The target is an HPt domain-containing protein from Actinomycetes bacterium.

Target sequence: MTRRRAQESAAVQAHITRRQDDLLARAMTMLADCPDDTLPAQVHRLVGTLGTYQLMEASALMRACEGDLQGSGPPPREVAVIRRTTLTSLSEIVAARGAYHEGTSPQ

Starting nanobody, numbered sequentially along the chain: DVQLQESGGGLVQAGGSLRLSCAASGSGSPFVRMGWWRQAPGKEREFVARIDIRGNTDLADSVKGRFTISIDSAENTLALQMNRLKPEDTAVYYCFAKNVDDYWGQGTQVTVSS

Predicted starting complex, target first:
């Protein structure tokens, strides 16, 4: 790969990384805010979108969440547990990206 | 279980400045949104400022240009810089944070004298 092509590839990758981070933040916000009755549709949409952006672990997490919400769904108490569990797991994925990208200092 | 603790309140003369801080303790998911509300005696609690996980901020019209909200995401610490304070800013200021659940602090008094 030539120097110019390497520089162009790095710029494309930086753009993709920024878009990935934005999408993950939107997914976390959706899990916190989305009304129960629209949640299954929003989760379904995110499975595909996260996959398109090569966020396969997050996409798989959303697919698991989608499965937990099947049909007319679990009662509101169980939906809240599903949201908390999914949000926590998603936040762990986000934290791992930040630590890896920044070369985390010990604390 | 998550607890929020405000600090930095006090008495200040009109035109002065204060910086409020809110520290989060306990275990829980990262917050997707944090903010400040205030309540003056005899009034309903009102919105002051909010910051989301992407860093977007929103401030009440009455404080725009005077107050700045910021967050240290590594320590889950929220700050409110309050400049050019007016007697009308006198209130108890409450820290707010949200993941799936909503969390409120106990409040810190800000008193602005003429």
């Amino acid at each position: 790969m030539t120097r110019r092509r390497a520089q162009e590839s790095a710029a494309v990758q930086a753009h993709i990384t920024r878009r990935q981070d934005d999408l993950l933040a939107r997914a976390m916000t959706m899990l916190a805010d989305c009304p129960d009755d629209t949640l299954p549709a929003q989760v379904h949409r995110l499975v595909g979108t996260l996959g398109t952006y090569q966020l396969m672990e997050a996409s798989a997490l959303m697919r698991a969440c989608e499965g937990d919400l099947q049909g007319s769904g679990p009662p509101p108490r169980e939906v809240a547990v599903i949201r908390r569990t999914t949000l926590t797991s998603l936040s762990e994925i986000v934290a791992a990206r930040g630590a890896y990208h920044e070369g985390t200092s010990p604390q | 279980d998550v607890q929020l603790q405000e600090s930095g309140g006090g008495l200040v003369q009109a035109g002065g400045s204060l910086r409020l801080s809110c520290a989060a303790s306990g275990s829980g998911s990262p917050f997707v949104r944090m903010g400040w509300w205030r309540q003056a005696p005899g009034k309903e609690r009102e919105f002051v400022a909010r910051i989301d996980i992407r860093g977007n901020t929103d401030l009440a019209d009455s404080v725009k240009g005077r107050f700045t909200i910021s967050i240290d995401s590594a320590e889950n610490t929220l700050a409110l810089q309050m400049n050019r304070l007016k007697p009308e800013d006198t209130a108890v200021y409450y820290c707010f944070a949200k993941n799936v659940d909503d969390y409120w602090g106990q409040g810190t008094q800000v008193t602005v004298s003429s």

All structures and outcomes here are computed predictions, not measurements.

The first step is I53F in CDR2, and the variant looks like a better predicted binder than the start. Isoleucine rests against the target's A25 and M28. Phenylalanine keeps both, reaches V94 and Y100, and forms a backbone hydrogen bond with H101. The larger ring probably fills this hydrophobic patch more fully. I53F is carried forward.

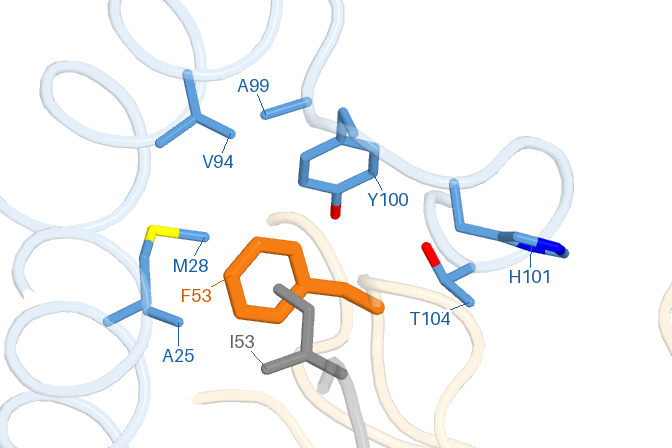
I53F near target A25, M28, V94, Y100 and H101, with the old side chain gray, the new one orange and target residues blue. These views use one predicted model apiece and draw its polar contacts as dashes; the text goes by what most predictions agree on, which may be fewer bonds.

S29Y, in CDR1, brings a large loss of predicted affinity. Serine hydrogen-bonds to the target's T88, while tyrosine gives up that bond and lies against R84. The ring may be too bulky for this spot beside the helix, so serine stays.

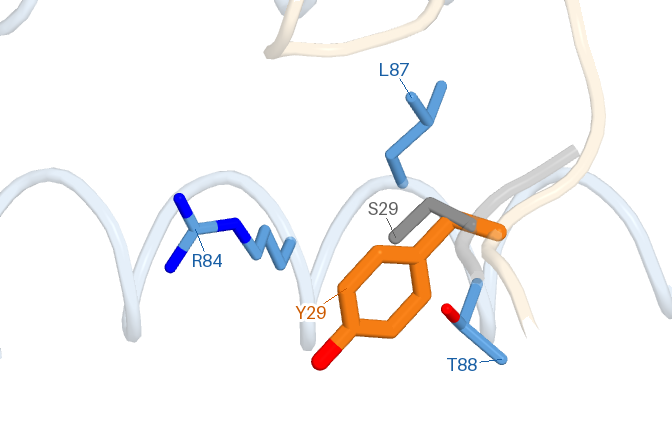
S29Y beside target R84, L87 and T88.

Following G55T in CDR2, predicted binding is greatly reduced. Glycine only grazes the target's H101, and the threonine variant has no reliable bound arrangement. Glycine permits backbone angles that other residues resist, which may matter more here than its slight contact.

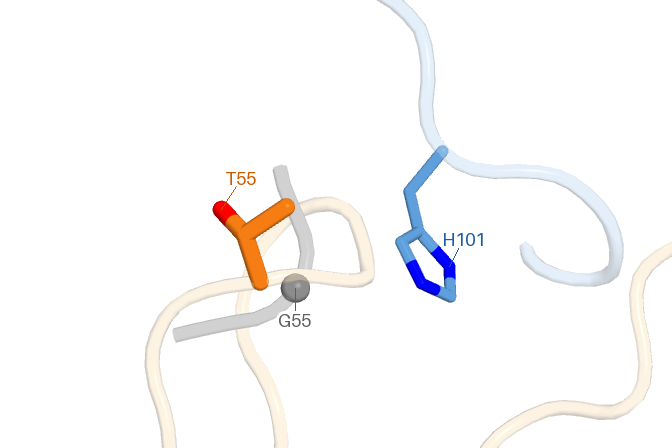
G55T laid onto the earlier design's pose, near target H101.

Upon G26I in CDR1, the complex is predicted to form about as readily. Glycine brushes the target's P106, and isoleucine finds no lasting partner. The binder's F31 loses contacts with the target's Y100 and T104, yet no clear penalty follows, which the contacts do not explain. The change is not kept.

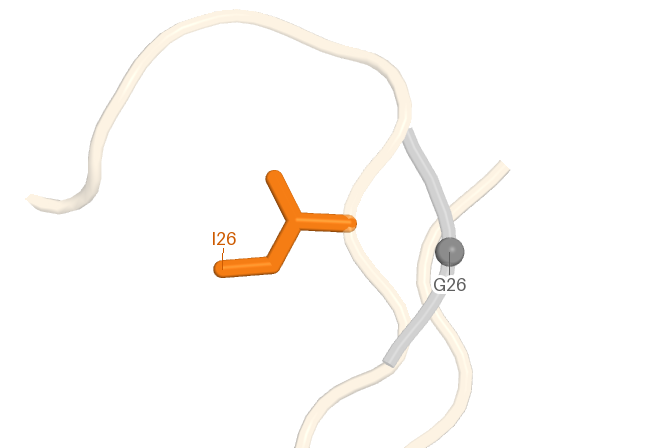
G26I, with no target residue close enough to be drawn.

Against the best design so far, F31L in CDR1 likely loses on binding. Phenylalanine lies along the target's T104, S105 and P106, and its backbone hydrogen-bonds to Y100 and T104. Leucine holds none of these steadily, although other binder residues pick up contacts. A broad, flat ring seems to support this target loop better than a smaller, branched side chain.

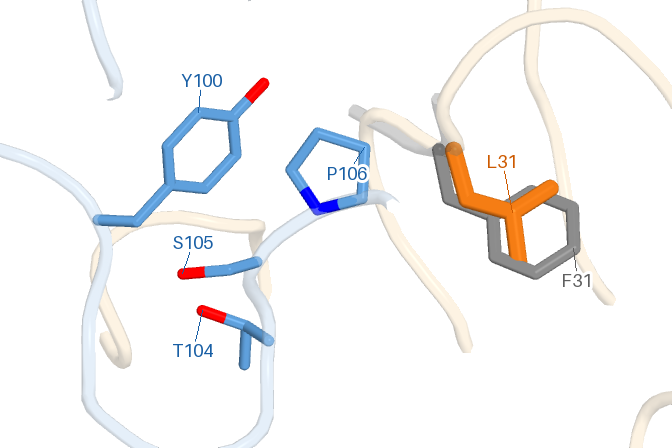
F31L with target Y100, T104, S105 and P106.

The F53Y variant looks like a far worse predicted binder than the best design so far. Tyrosine still meets the target's A25 and M28 but loses V94, Y100 and the backbone bond to H101. The binder's F31 also loses its backbone bonds. The only addition is a hydroxyl, so the patch probably lacks room or a partner for that polar tip.

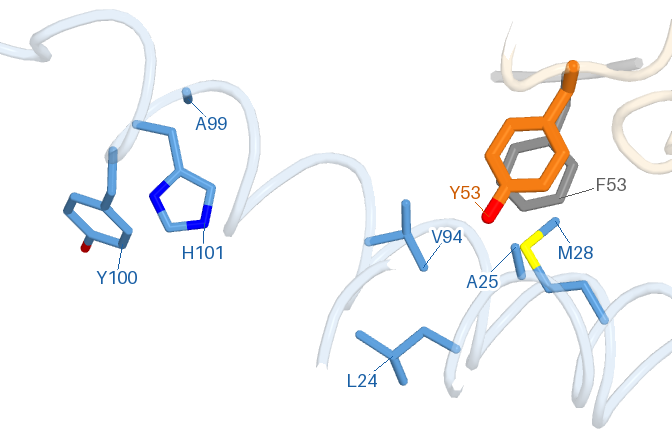
F53Y among target A25, M28, V94, Y100 and H101.

G55Q gives a drop in predicted affinity. Like glycine, glutamine hardly reaches the target's H101, and backbone bonds from the binder's F31 and F53 to the target's Y100 and H101 disappear. The side chain appears to add little while unsettling the loop around it.

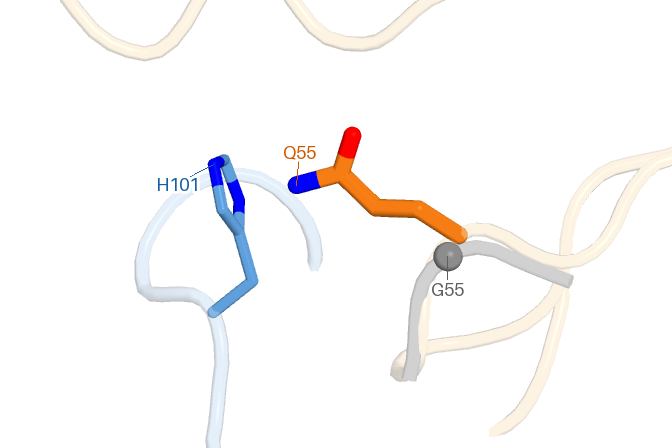
G55Q next to target H101.

Following R54H in CDR2, predicted binding falls sharply. Arginine lies against the target's D21 and A25 and forms a salt bridge with D22. With histidine, the model cannot place the binder with confidence. Shorter and mostly uncharged, histidine is probably a poor match for this acidic stretch of helix.

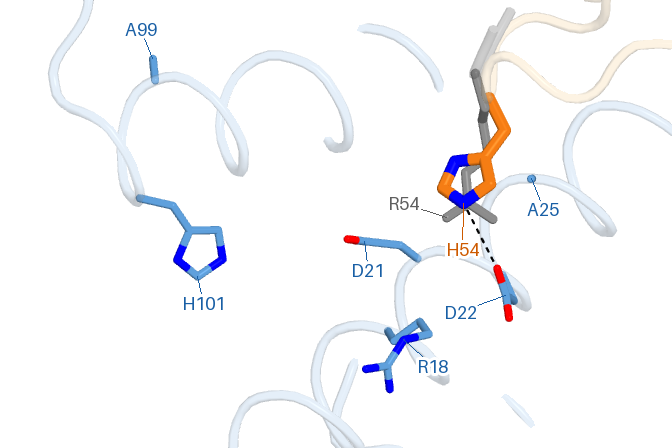
R54H near target D21, D22 and A25.

Upon V100L in the binder's CDR3, the complex is predicted to form much less readily. Valine nestles against the target's R83 and R84, whereas the leucine variant yields no dependable pose. Both are hydrophobic, which suggests that the site is sensitive to shape and suits the more compact side chain.

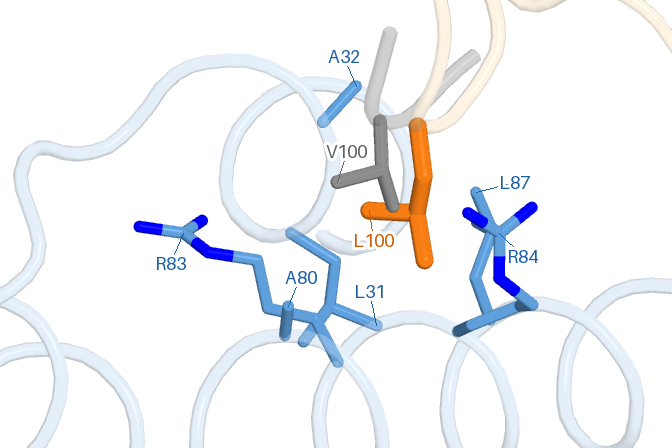
The binder's V100L near target R83, R84 and L87.

Against the best design so far, R54L likely loses on binding by a wide margin. Leucine retains the target's A25 but gives up D21 and the D22 salt bridge, and the binder's F31 and F53 lose their backbone bonds to the target. Together with the histidine result, this points to a need for arginine's reach and positive charge.

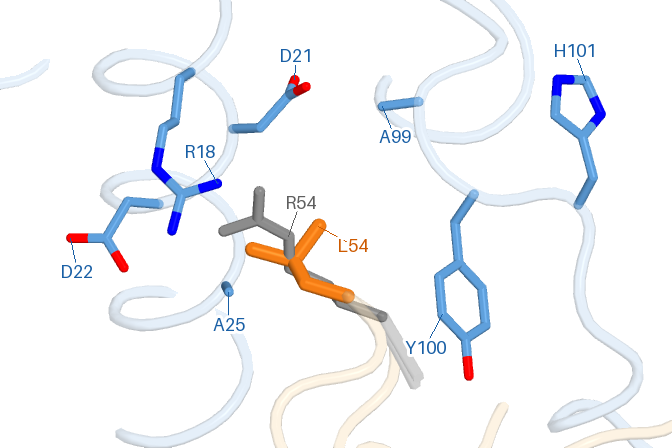
R54L facing target D21, D22 and A25.

The G55M variant looks like a weaker predicted binder than the best design so far. Methionine makes no consistent contact where glycine skims the target's H101. The binder's F53 also parts from the target's V94, and framework residue I71 from H101. Branched, polar and hydrophobic replacements all fare worse, so the loop probably depends on glycine's small size or backbone freedom.

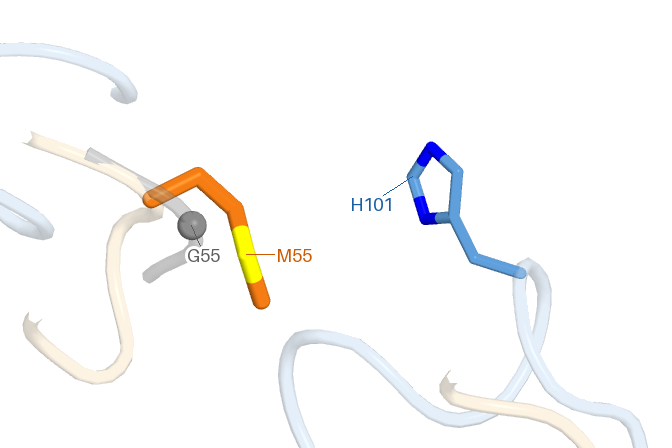
G55M alongside target H101.

P30I, in CDR1, brings a gain in predicted affinity. Proline sits against the target's T88 and S91. Isoleucine leaves T88, adds M28, V94, A95 and Y100, and hydrogen-bonds to S91 through the backbone. The binder's A24 and R54 also gain backbone bonds to the target's Q107 and H101, though F31 and K98 each lose a bond. Isoleucine probably helps by reaching the same hydrophobic patch as F53, and it offers a backbone NH that proline lacks. The best design so far is now I53F+P30I.

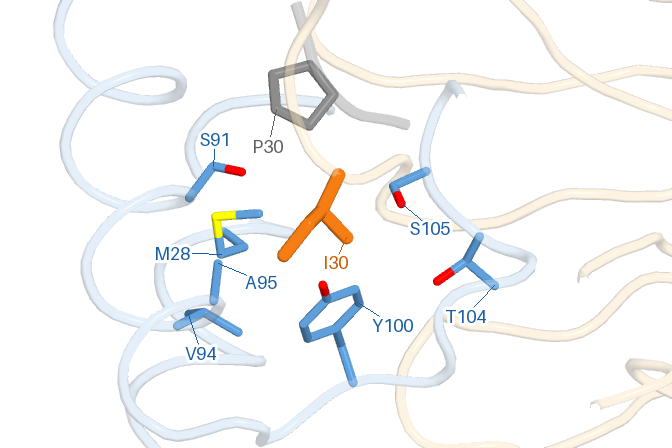
P30I with target M28, S91, V94, A95 and Y100.

Following G28L in CDR1, predicted binding is much weaker. Glycine lightly touches the target's P106, while leucine just reaches Y100 and the binder shifts on the target. The binder's A24, S29 and I30 lose their links to the target's Q107, T88 and M28, respectively. A side chain here seems to push the loop out of place.

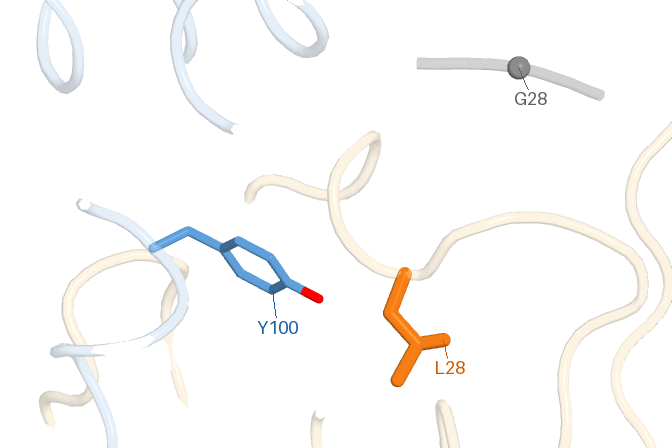
G28L near target Y100, with the old binder laid onto the new pose.

Upon F53E, the complex is predicted to form far less readily. Phenylalanine contacts the target's A25, M28, Y100 and T104 and keeps its backbone bond to H101, but the glutamate variant has no convincing docked structure. Burying a charge among largely nonpolar groups is costly, which probably explains the result and agrees with the poor showing of tyrosine's hydroxyl.

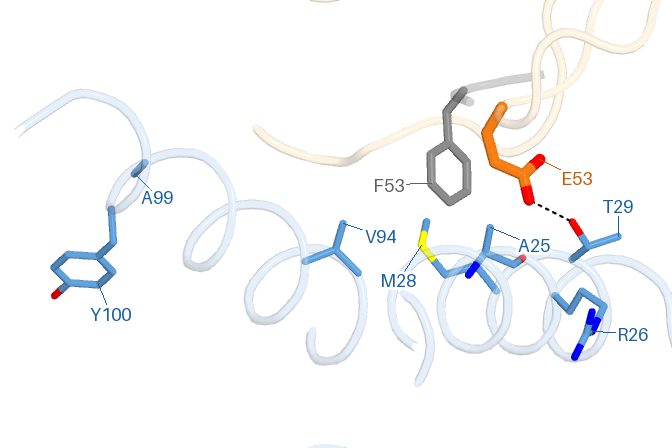
F53E amid target A25, M28, V94 and Y100.

Against the best design so far, G28V likely loses heavily on binding. Valine trades glycine's faint contact with the target's P106 for a faint one with Y100. The binder shifts and sheds the same links as with leucine, and new contacts to the target's Y100, G103 and S105 do not compensate. Since even the smaller valine does this, the position appears to need glycine.

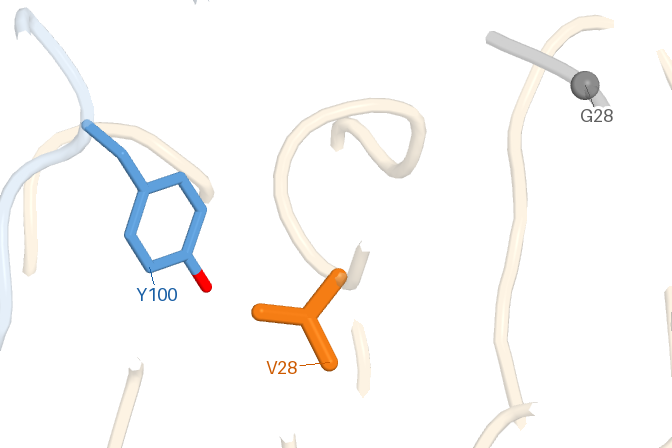
G28V near target Y100, with the old binder laid onto the new pose.

The S29P variant looks like a better predicted binder than the best design so far. Proline gives up serine's hydrogen bond to the target's T88 and settles against L87. The binder's V2 gains contact with the target's P106, while I30 loses M28. The T88 bond is thus dispensable, so tyrosine's earlier loss more likely reflects its bulk. Proline offers a compact nonpolar surface and may also stiffen the loop. The change is kept.

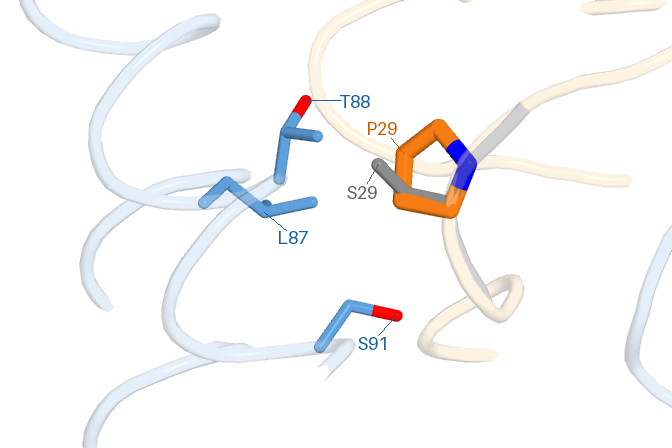
S29P beside target L87, T88 and S91.

The best design overall is S29P+P30I+I53F, which is predicted to bind far better than the start, with a confidently modelled interface.

Final sequence: DVQLQESGGGLVQAGGSLRLSCAASGSGPIFVRMGWWRQAPGKEREFVARIDFRGNTDLADSVKGRFTISIDSAENTLALQMNRLKPEDTAVYYCFAKNVDDYWGQGTQVTVSS

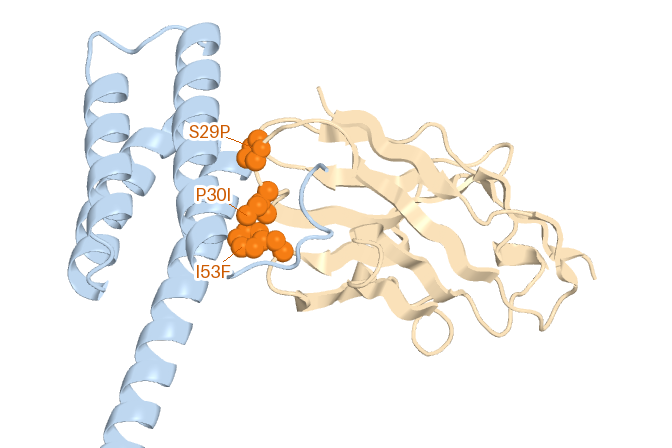
The whole final complex, with the target pale blue, the binder pale orange and the side chains that differ from the start as orange spheres.

For this target, the predictions favor a well-fitted hydrophobic core. That means phenylalanine at binder position 53 and isoleucine at 30, together covering the target's A25, M28, V94, A95 and Y100. They also favor phenylalanine at 31 along the target's T104 to P106, with backbone hydrogen bonds securing that loop. Compact nonpolar residues suit the helix bearing R83, R84 and L87: proline at binder position 29 and valine at 100.

Around this core, the predictions favor a long, positive arginine at 54, facing the target's D21 and D22. The binder's R33 and D101 form salt bridges with the target's D33 and R84, though no step tests them. The changes to avoid are polar or charged groups at 53, shorter uncharged residues at 54, leucine at 31 or 100, a bulky ring at 29, and replacing the glycines at 28 and 55, which seem to matter despite hardly touching the target.